# Mutating a minibinder against a transcription-repair-coupling factor C-terminal domain

The target is a transcription-repair-coupling factor C-terminal domain-containing protein from Gammaproteobacteria.

Target sequence: MPDVHTRLIMYKRIANAPSLQALDDIQVEMIDRFGLLPEQAEALIKTTELKLKATPLKIRKINFGAQGGYILFDEQGTIEPLKIVNLIQMQPSHYKLDGQNKLQLLLELPSFSERCQALETLLAQLSR

Starting binder: DEDEEEEEEVLILFAALGDPDLDPEERKAIAERLVAALGIEDEDKIENYVSLMASLFNPDAVN

In silico complex, binder last:
């Protein structure tokens, strides 16, 4: 296991990764140097990955809880309205539009893993 | 020394972020401190990162 100084640098590098490619390079480097990553580092990598995927879609805020939540798009958002309409039409029990720029998720998301999976799936659908 | 104190702060903030008794403003404040402790330099992306941390580390409510 890496020492305290090395772990602190690792957390900071992950959080400040400028792109998905840079994040992947950091992850590979750390596995090469240290083997298994600490649980906190893996959680931070996933969180940063989701941040980087959300930024190009003009997502300003993500608010999840165990009983679902919402995604707030930038008011000047660039997401095509048809993508949001198609998402809602295909799964109307899971998604609802609230106003012009808030997409509600009507899903029970009780854990970190489920919230990450739901968000990743949604971001991939919106990135098409 | 200073690195041990700084890592301890990061780990304490990670643990505090998951406290089920926090209200949303308290969880946001802890997320803001954690983002600062991690040295995030891109101010344009801080709000998104704070909201993700507050949302993803929100404790399980099934219990």
């Amino acid at each position: 296991m890496p020492d305290v100084h090395t772990r602190l640098i690792m957390y900071k590098r992950i959080a400040n990764a400028p792109s998905l490619q840079a994040l992947d390079d950091i992850q590979v480097e750390m596995i090469d140097r240290f083997g298994l990553l600490p649980e906190q580092a893996e959680a931070l990598i996933k969180t940063t990955e989701l941040k980087l995927k959300a930024t190009p879609l003009k997502i300003r805020k993500i608010n999840f809880g165990a009983q679902g939540g919402y995604i707030l798009f930038d008011e000047q958002g660039t997401i095509e309205p048809l993508k949001i309409v198609n998402l809602i039409q295909m799964q109307p029990s899971h998604y609802k539009l609230d106003g012009q720029n808030k997409l509600q998720l009507l899903l029970e998301l009780p854990s970190f893993s489920e919230r990450c999976q739901a968000l990743e799936t949604l971001l991939a659908q919106l990135s098409r | 020394d200073e690195d041990e104190e700084e890592e301890e702060e990061v780990l304490i903030l990670f643990a505090a972020l998951g406290d089920p008794d926090l209200d949303p403003e308290e969880r946001k404040a802890i997320a803001e401190r954690l983002v600062a402790a991690l040295g995030i330099e891109d101010e344009d992306k801080i709000e998104n990162y704070v909201s993700l941390m507050a949302s993803l580390f929100n404790p399980d409510a099934v219990n």

All structures and outcomes here are computed from models of the binding interface, not measured.

## L to F at position 11

Does L to F at binder position 11 improve predicted binding?

Result: No, it's roughly neutral. In the first helix, leucine touches target Q40, whereas phenylalanine meets V4, R7 and Y11. Neighbouring contacts come and go, suggesting an even trade. The starting binder remains the template, the best design so far.

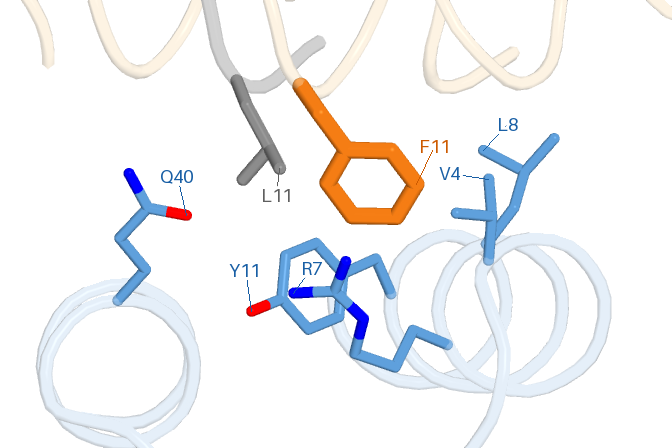
L to F at position 11, old side chain gray and new orange, with target V4, R7, Y11 and Q40 in blue. Dashes in these pictures mark polar contacts in a single prediction; the text goes by what most predictions agree on, which may be fewer bonds.

## K to E at position 45, V to G at 62

Would these two mutations help or hurt the modelled interaction?

Result: Help. In the third helix, lysine only grazes target T55, while glutamate forms a salt bridge with target K51. Binder position 62 has no lasting contact either way, so the charge pair is the likelier cause, though it is not tested alone. Both enter the template.

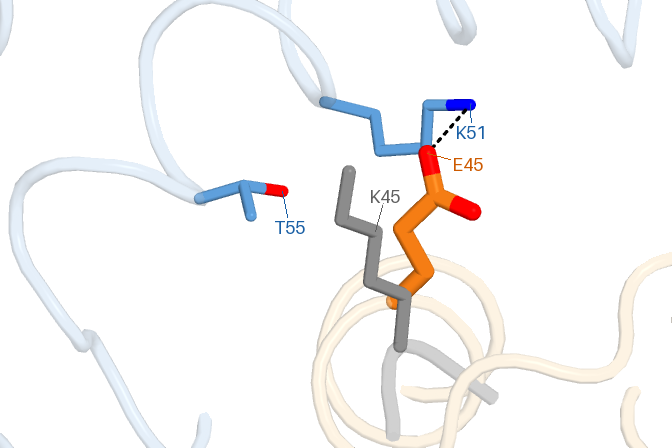
K to E at position 45, with target K51 and T55.

## I to V at position 40

Does shortening this loop residue help or hurt predicted binding?

Result: Neither. Isoleucine rests against target A15, while valine only brushes A15 and N16. The missing methyl group seems to matter little, and the template stands.

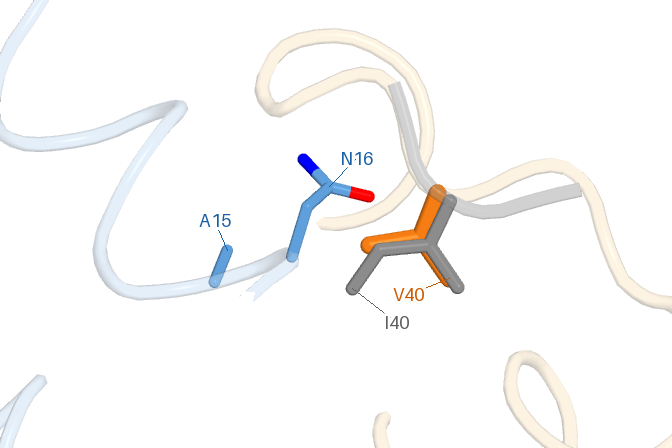
I to V at position 40, with target A15 and N16.

## L to V at position 52

Is valine here harmful or helpful to the predicted complex?

Result: Helpful. Leucine touches target L50, K51 and I62, and valine keeps only K51. However, binder L56 gains contact with target L50 and a backbone hydrogen bond to R115. The smaller side chain may let its neighbour settle closer. Valine joins the template.

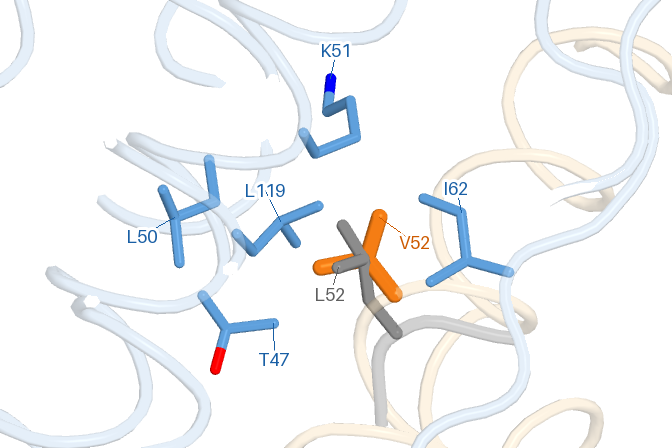
L to V at position 52, with target L50, K51 and I62.

## L to E at position 38

Does glutamate at this second-helix position improve computed binding?

Result: No, it makes it far worse. Leucine lies against target Y11, A15 and L44, and its backbone hydrogen-bonds to N16. The variant cannot be placed reliably, plausibly because burying a charge in that hydrophobic patch is costly. Leucine stays.

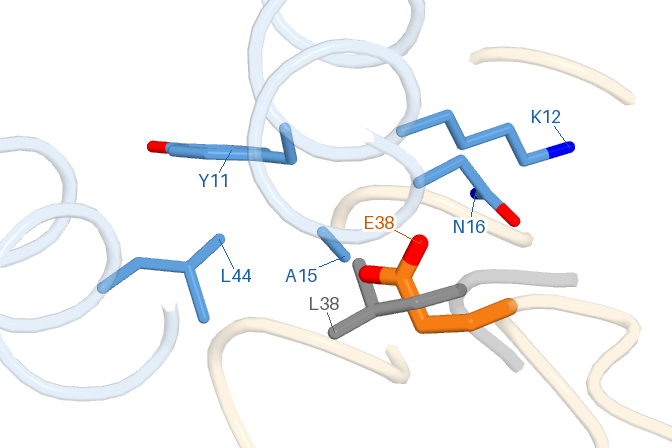
L to E at position 38, overlaid on the template's pose, with target Y11, A15 and L44.

## E to A at position 4, L to D at 56

Would this pair help or hurt the predicted interaction?

Result: Hurt, severely. In the template, binder E4 touches target V4, while binder L56 nestles among target T47, L50, F112, R115 and C116. The variant has no dependable binding geometry and is dropped. Aspartate in a largely nonpolar pocket is the natural suspect, but the two effects are not separated.

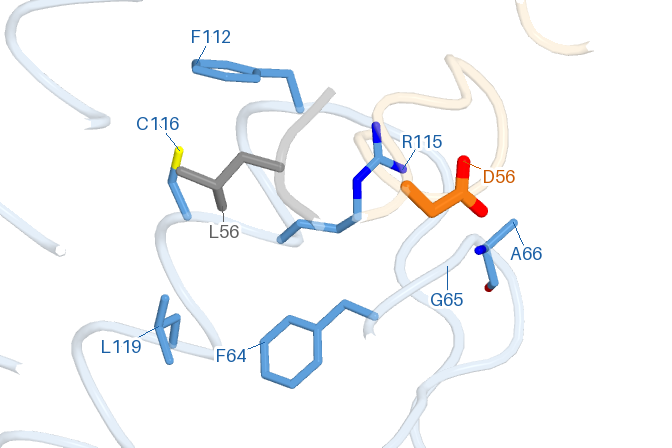
L to D at position 56, overlaid on the template's pose, with target F112, R115 and C116.

## E to D at positions 7 and 47, S to H at 55

Does this trio help or hurt modelled binding?

Result: Hurts, badly. Binder E7 normally forms a salt bridge with target R7, binder E47 has no regular partner, and binder S55 hydrogen-bonds to the target backbone from I62 to F64. The variant's placement is too uncertain to interpret. Histidine may crowd that strand, or the shorter aspartate may weaken the bridge. None is kept.

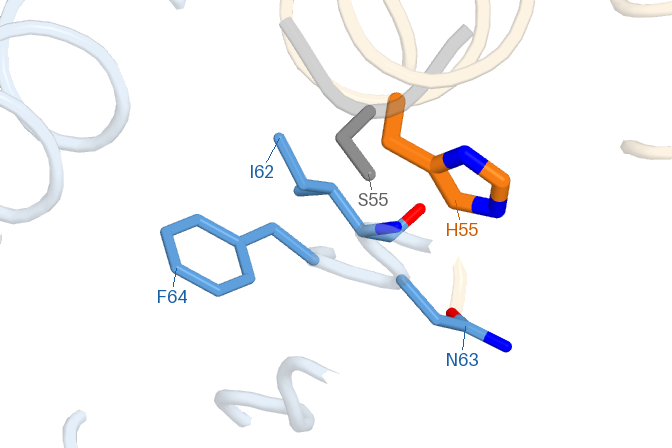
S to H at position 55, with target I62, N63 and F64.

## F to Y at position 57

Is an added hydroxyl harmful or helpful to the computed complex?

Result: Neither; roughly neutral. Phenylalanine touches target A43 and F112, and tyrosine retains only F112, which suggests the A43 contact is dispensable. The template is unchanged.

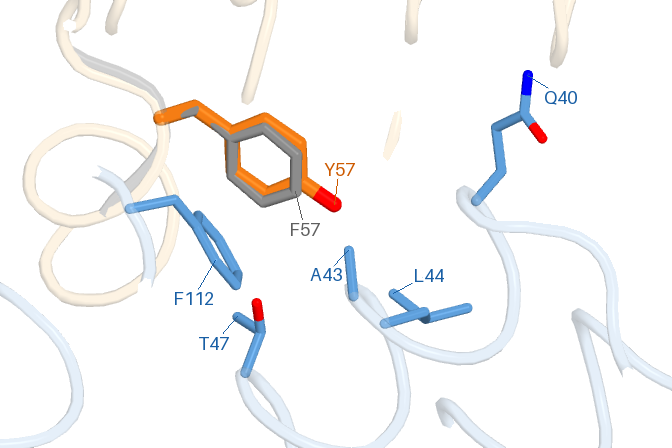
F to Y at position 57, with target A43 and F112.

## V to L at position 52, N to Q at 58

Do these longer side chains improve predicted binding?

Result: No, they make it worse. Leucine regains target I62, but binder L56 loses target L50. Glutamine preserves asparagine's hydrogen bonds while losing contact with target G65. The setback fits the earlier preference for valine at position 52, although glutamine may contribute. Both are discarded.

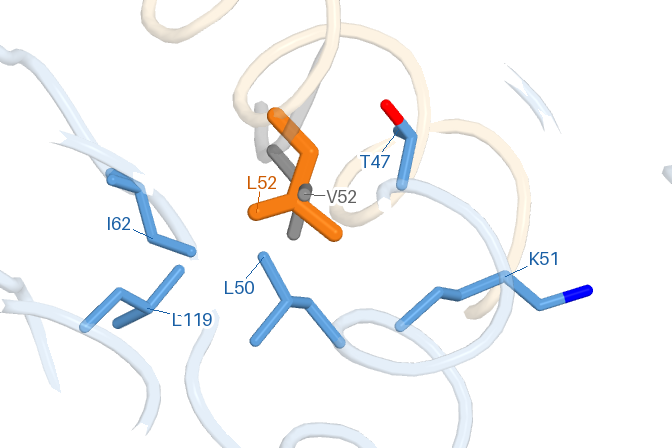
V to L at position 52, with target L50, K51 and I62.

## Y to D at position 49, G to V at 62

Would these mutations help or hurt the modelled interaction?

Result: Hurt, greatly. Tyrosine covers target A15, T47, T48 and K51 and hydrogen-bonds to T48. Aspartate reaches only K51, forming a salt bridge, and binder position 62 stays disengaged. A new charge pair apparently cannot replace the ring's broad packing. The template keeps neither.

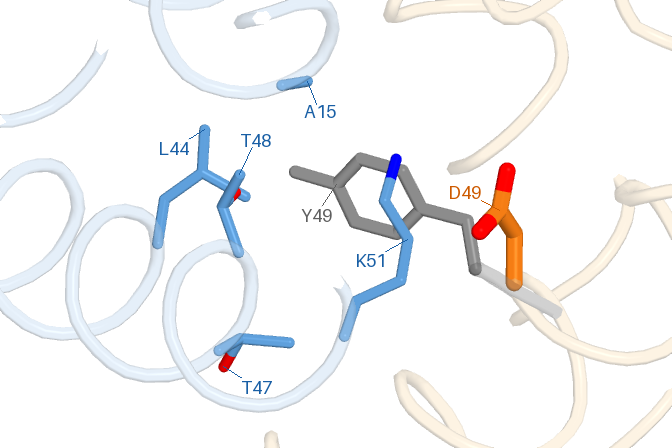
Y to D at position 49, with target A15, T47, T48 and K51.

## E to R at position 5, E to L at 7

Does replacing these glutamates help or hurt predicted binding?

Result: Helps. Binder position 7 gives up its salt bridge with target R7, but leucine still touches target V4 and R7 and adds Y11. Binder F14 now meets that tyrosine too, while position 5 has no stable contact before or after. Better nonpolar packing is a plausible reason, though the change in overall charge could also matter. Both carry forward.

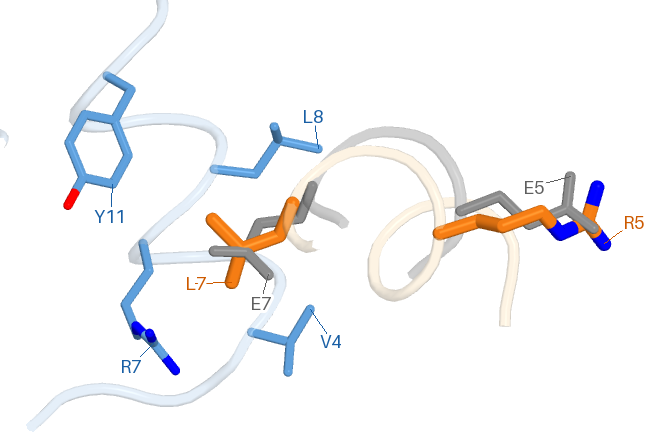
E to L at position 7 and E to R at 5, with target V4, R7, L8 and Y11.

## F to Y at position 14

Is tyrosine here harmful or helpful to the predicted complex?

Result: Harmful. Phenylalanine sits against target Y11, Q40 and L44. Tyrosine keeps Q40 and finds A43 but loses Y11 and L44, perhaps because the ring shifts to accommodate its polar hydroxyl. Phenylalanine stays.

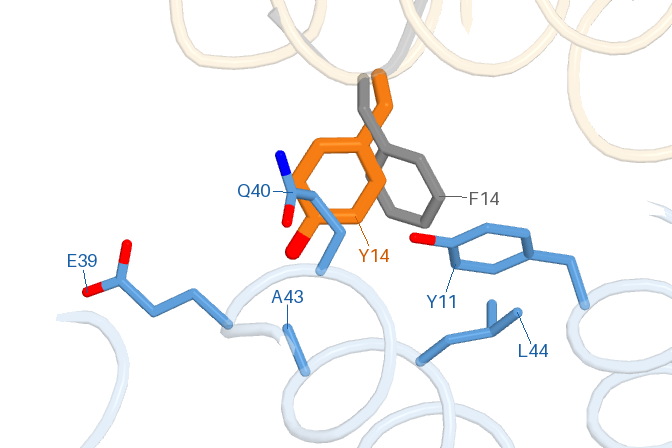
F to Y at position 14, with target Y11, Q40, A43 and L44.

## I to V at position 40, Y to L at 49, F to Y at 57

Does this combination improve computed binding?

Result: Yes. Valine keeps target A15, and the new tyrosine holds target F112 but loses A43. Leucine retains target T47 and K51 while giving up A15, L44 and the T48 hydrogen bond. Binder N48 also gains target K51.

The mutations at 40 and 57 are neutral alone on earlier templates, which points toward leucine without proving it. The contacts offer no clear explanation for the gain. All three enter the template.

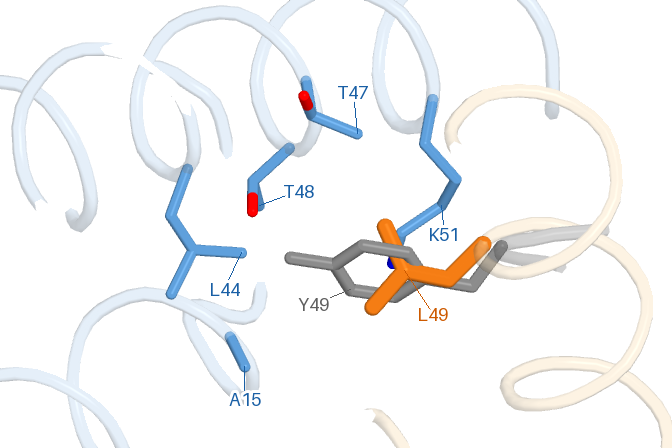
Y to L at position 49, with target A15, T47, T48 and K51.

## A to E at position 37, L to N at 49, D to F at 60

Would these three help or hurt the predicted interaction?

Result: Hurt, by a wide margin. Position 37 only skims target K12 either way. Asparagine loses target T47, phenylalanine loses target A66 and Q67, and binder L56 slips off target T47 and L50. Polarity at 49 may loosen the helix's packing, but the blame could be shared. The template stands.

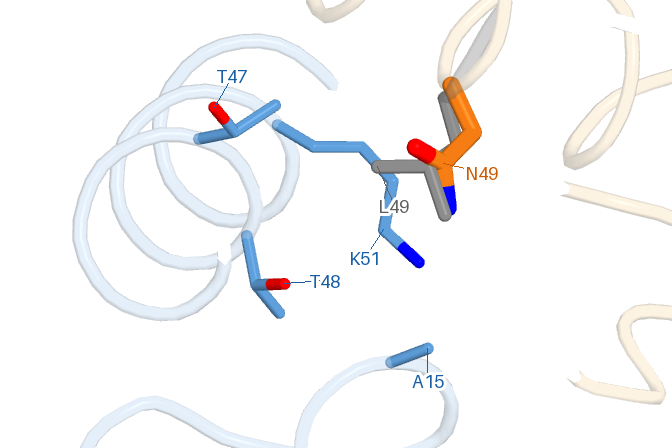
L to N at position 49, with target T47 and K51.

## P to Y at position 24

Does tyrosine in the second helix help or hurt modelled binding?

Result: Neither. Proline has no consistent contact, whereas tyrosine lies along target K61, I62 and N63 and hydrogen-bonds to the I62 backbone. Losses elsewhere, including binder V52 from target K51 and binder L56 from target T47, may cancel the gain. Proline stays.

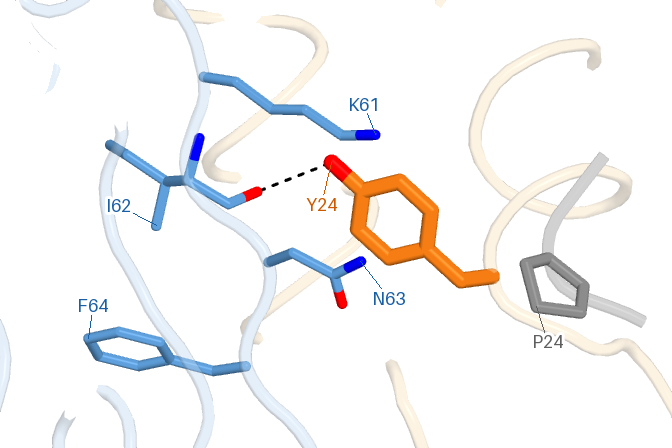
P to Y at position 24, with target K61, I62 and N63.

## A to V at position 37

Is the extra bulk harmful or helpful to the computed complex?

Result: Neither; roughly neutral. Both side chains merely graze target K12, so valine seems to have little surface to bury. The template keeps alanine.

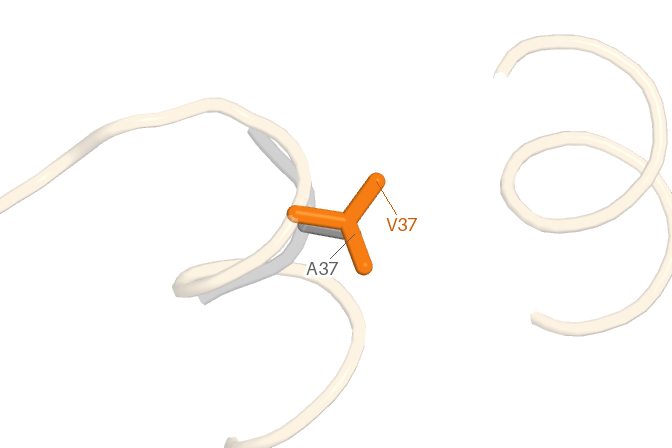
A to V at position 37, with no target residue near enough to draw.

## D to L at position 3, L to F at 38

Do these mutations improve predicted binding?

Result: No, they make it worse. Position 3 still touches target H5 and L8 but loses its hydrogen bond to H5. Phenylalanine keeps position 38's partners, yet binder L11 loses target Y11 and binder F14 loses target L44. The missing bond, crowding by the ring, or both may be responsible. Neither mutation is kept.

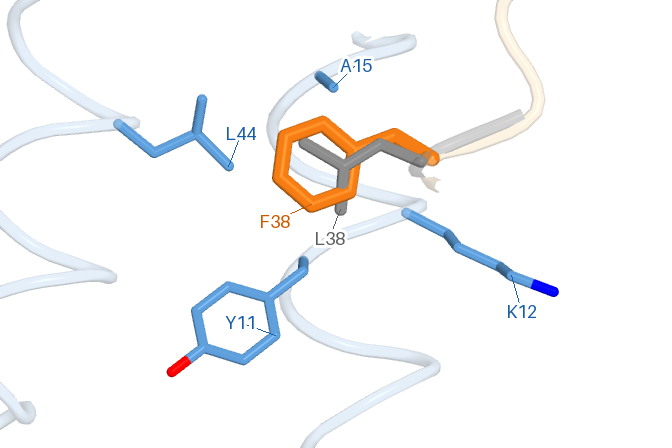
L to F at position 38, with target Y11, A15 and L44.

## The final design

The best design is the template formed by the combined mutations at positions 40, 49 and 57. It carries R5, L7, V40, E45, L49, V52, Y57 and G62. Its interface is confidently modelled, and its predicted binding is far better than the starting binder's.

Final sequence: DEDERELEEVLILFAALGDPDLDPEERKAIAERLVAALGVEDEDEIENLVSVMASLYNPDAGN

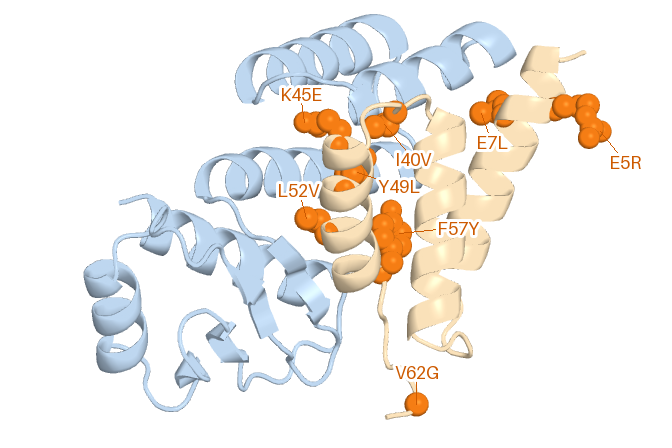
The final complex, target pale blue and binder pale orange, with side chains that differ from the start as orange spheres.

## What does this target want from a binder?

The predictions favor nonpolar packing in two regions. Around target Y11 and L44, binder L7, F14 and L38 supply it. Around target T47, K51 and F112, it comes from binder L49, a compact V52 and L56, with either phenylalanine or tyrosine at 57.

The favored polar contacts include a small serine at 55 bonding to the target's strand backbone, glutamate at 45 facing target K51, and aspartate at 3 bonding to target H5.

The predictions argue against glutamate at 38, tyrosine at 14 and the longer leucine at 52. Less certainly, because they occur only alongside other mutations, they disfavor aspartate at 56, aspartate or asparagine at 49, histidine at 55 and phenylalanine at 38.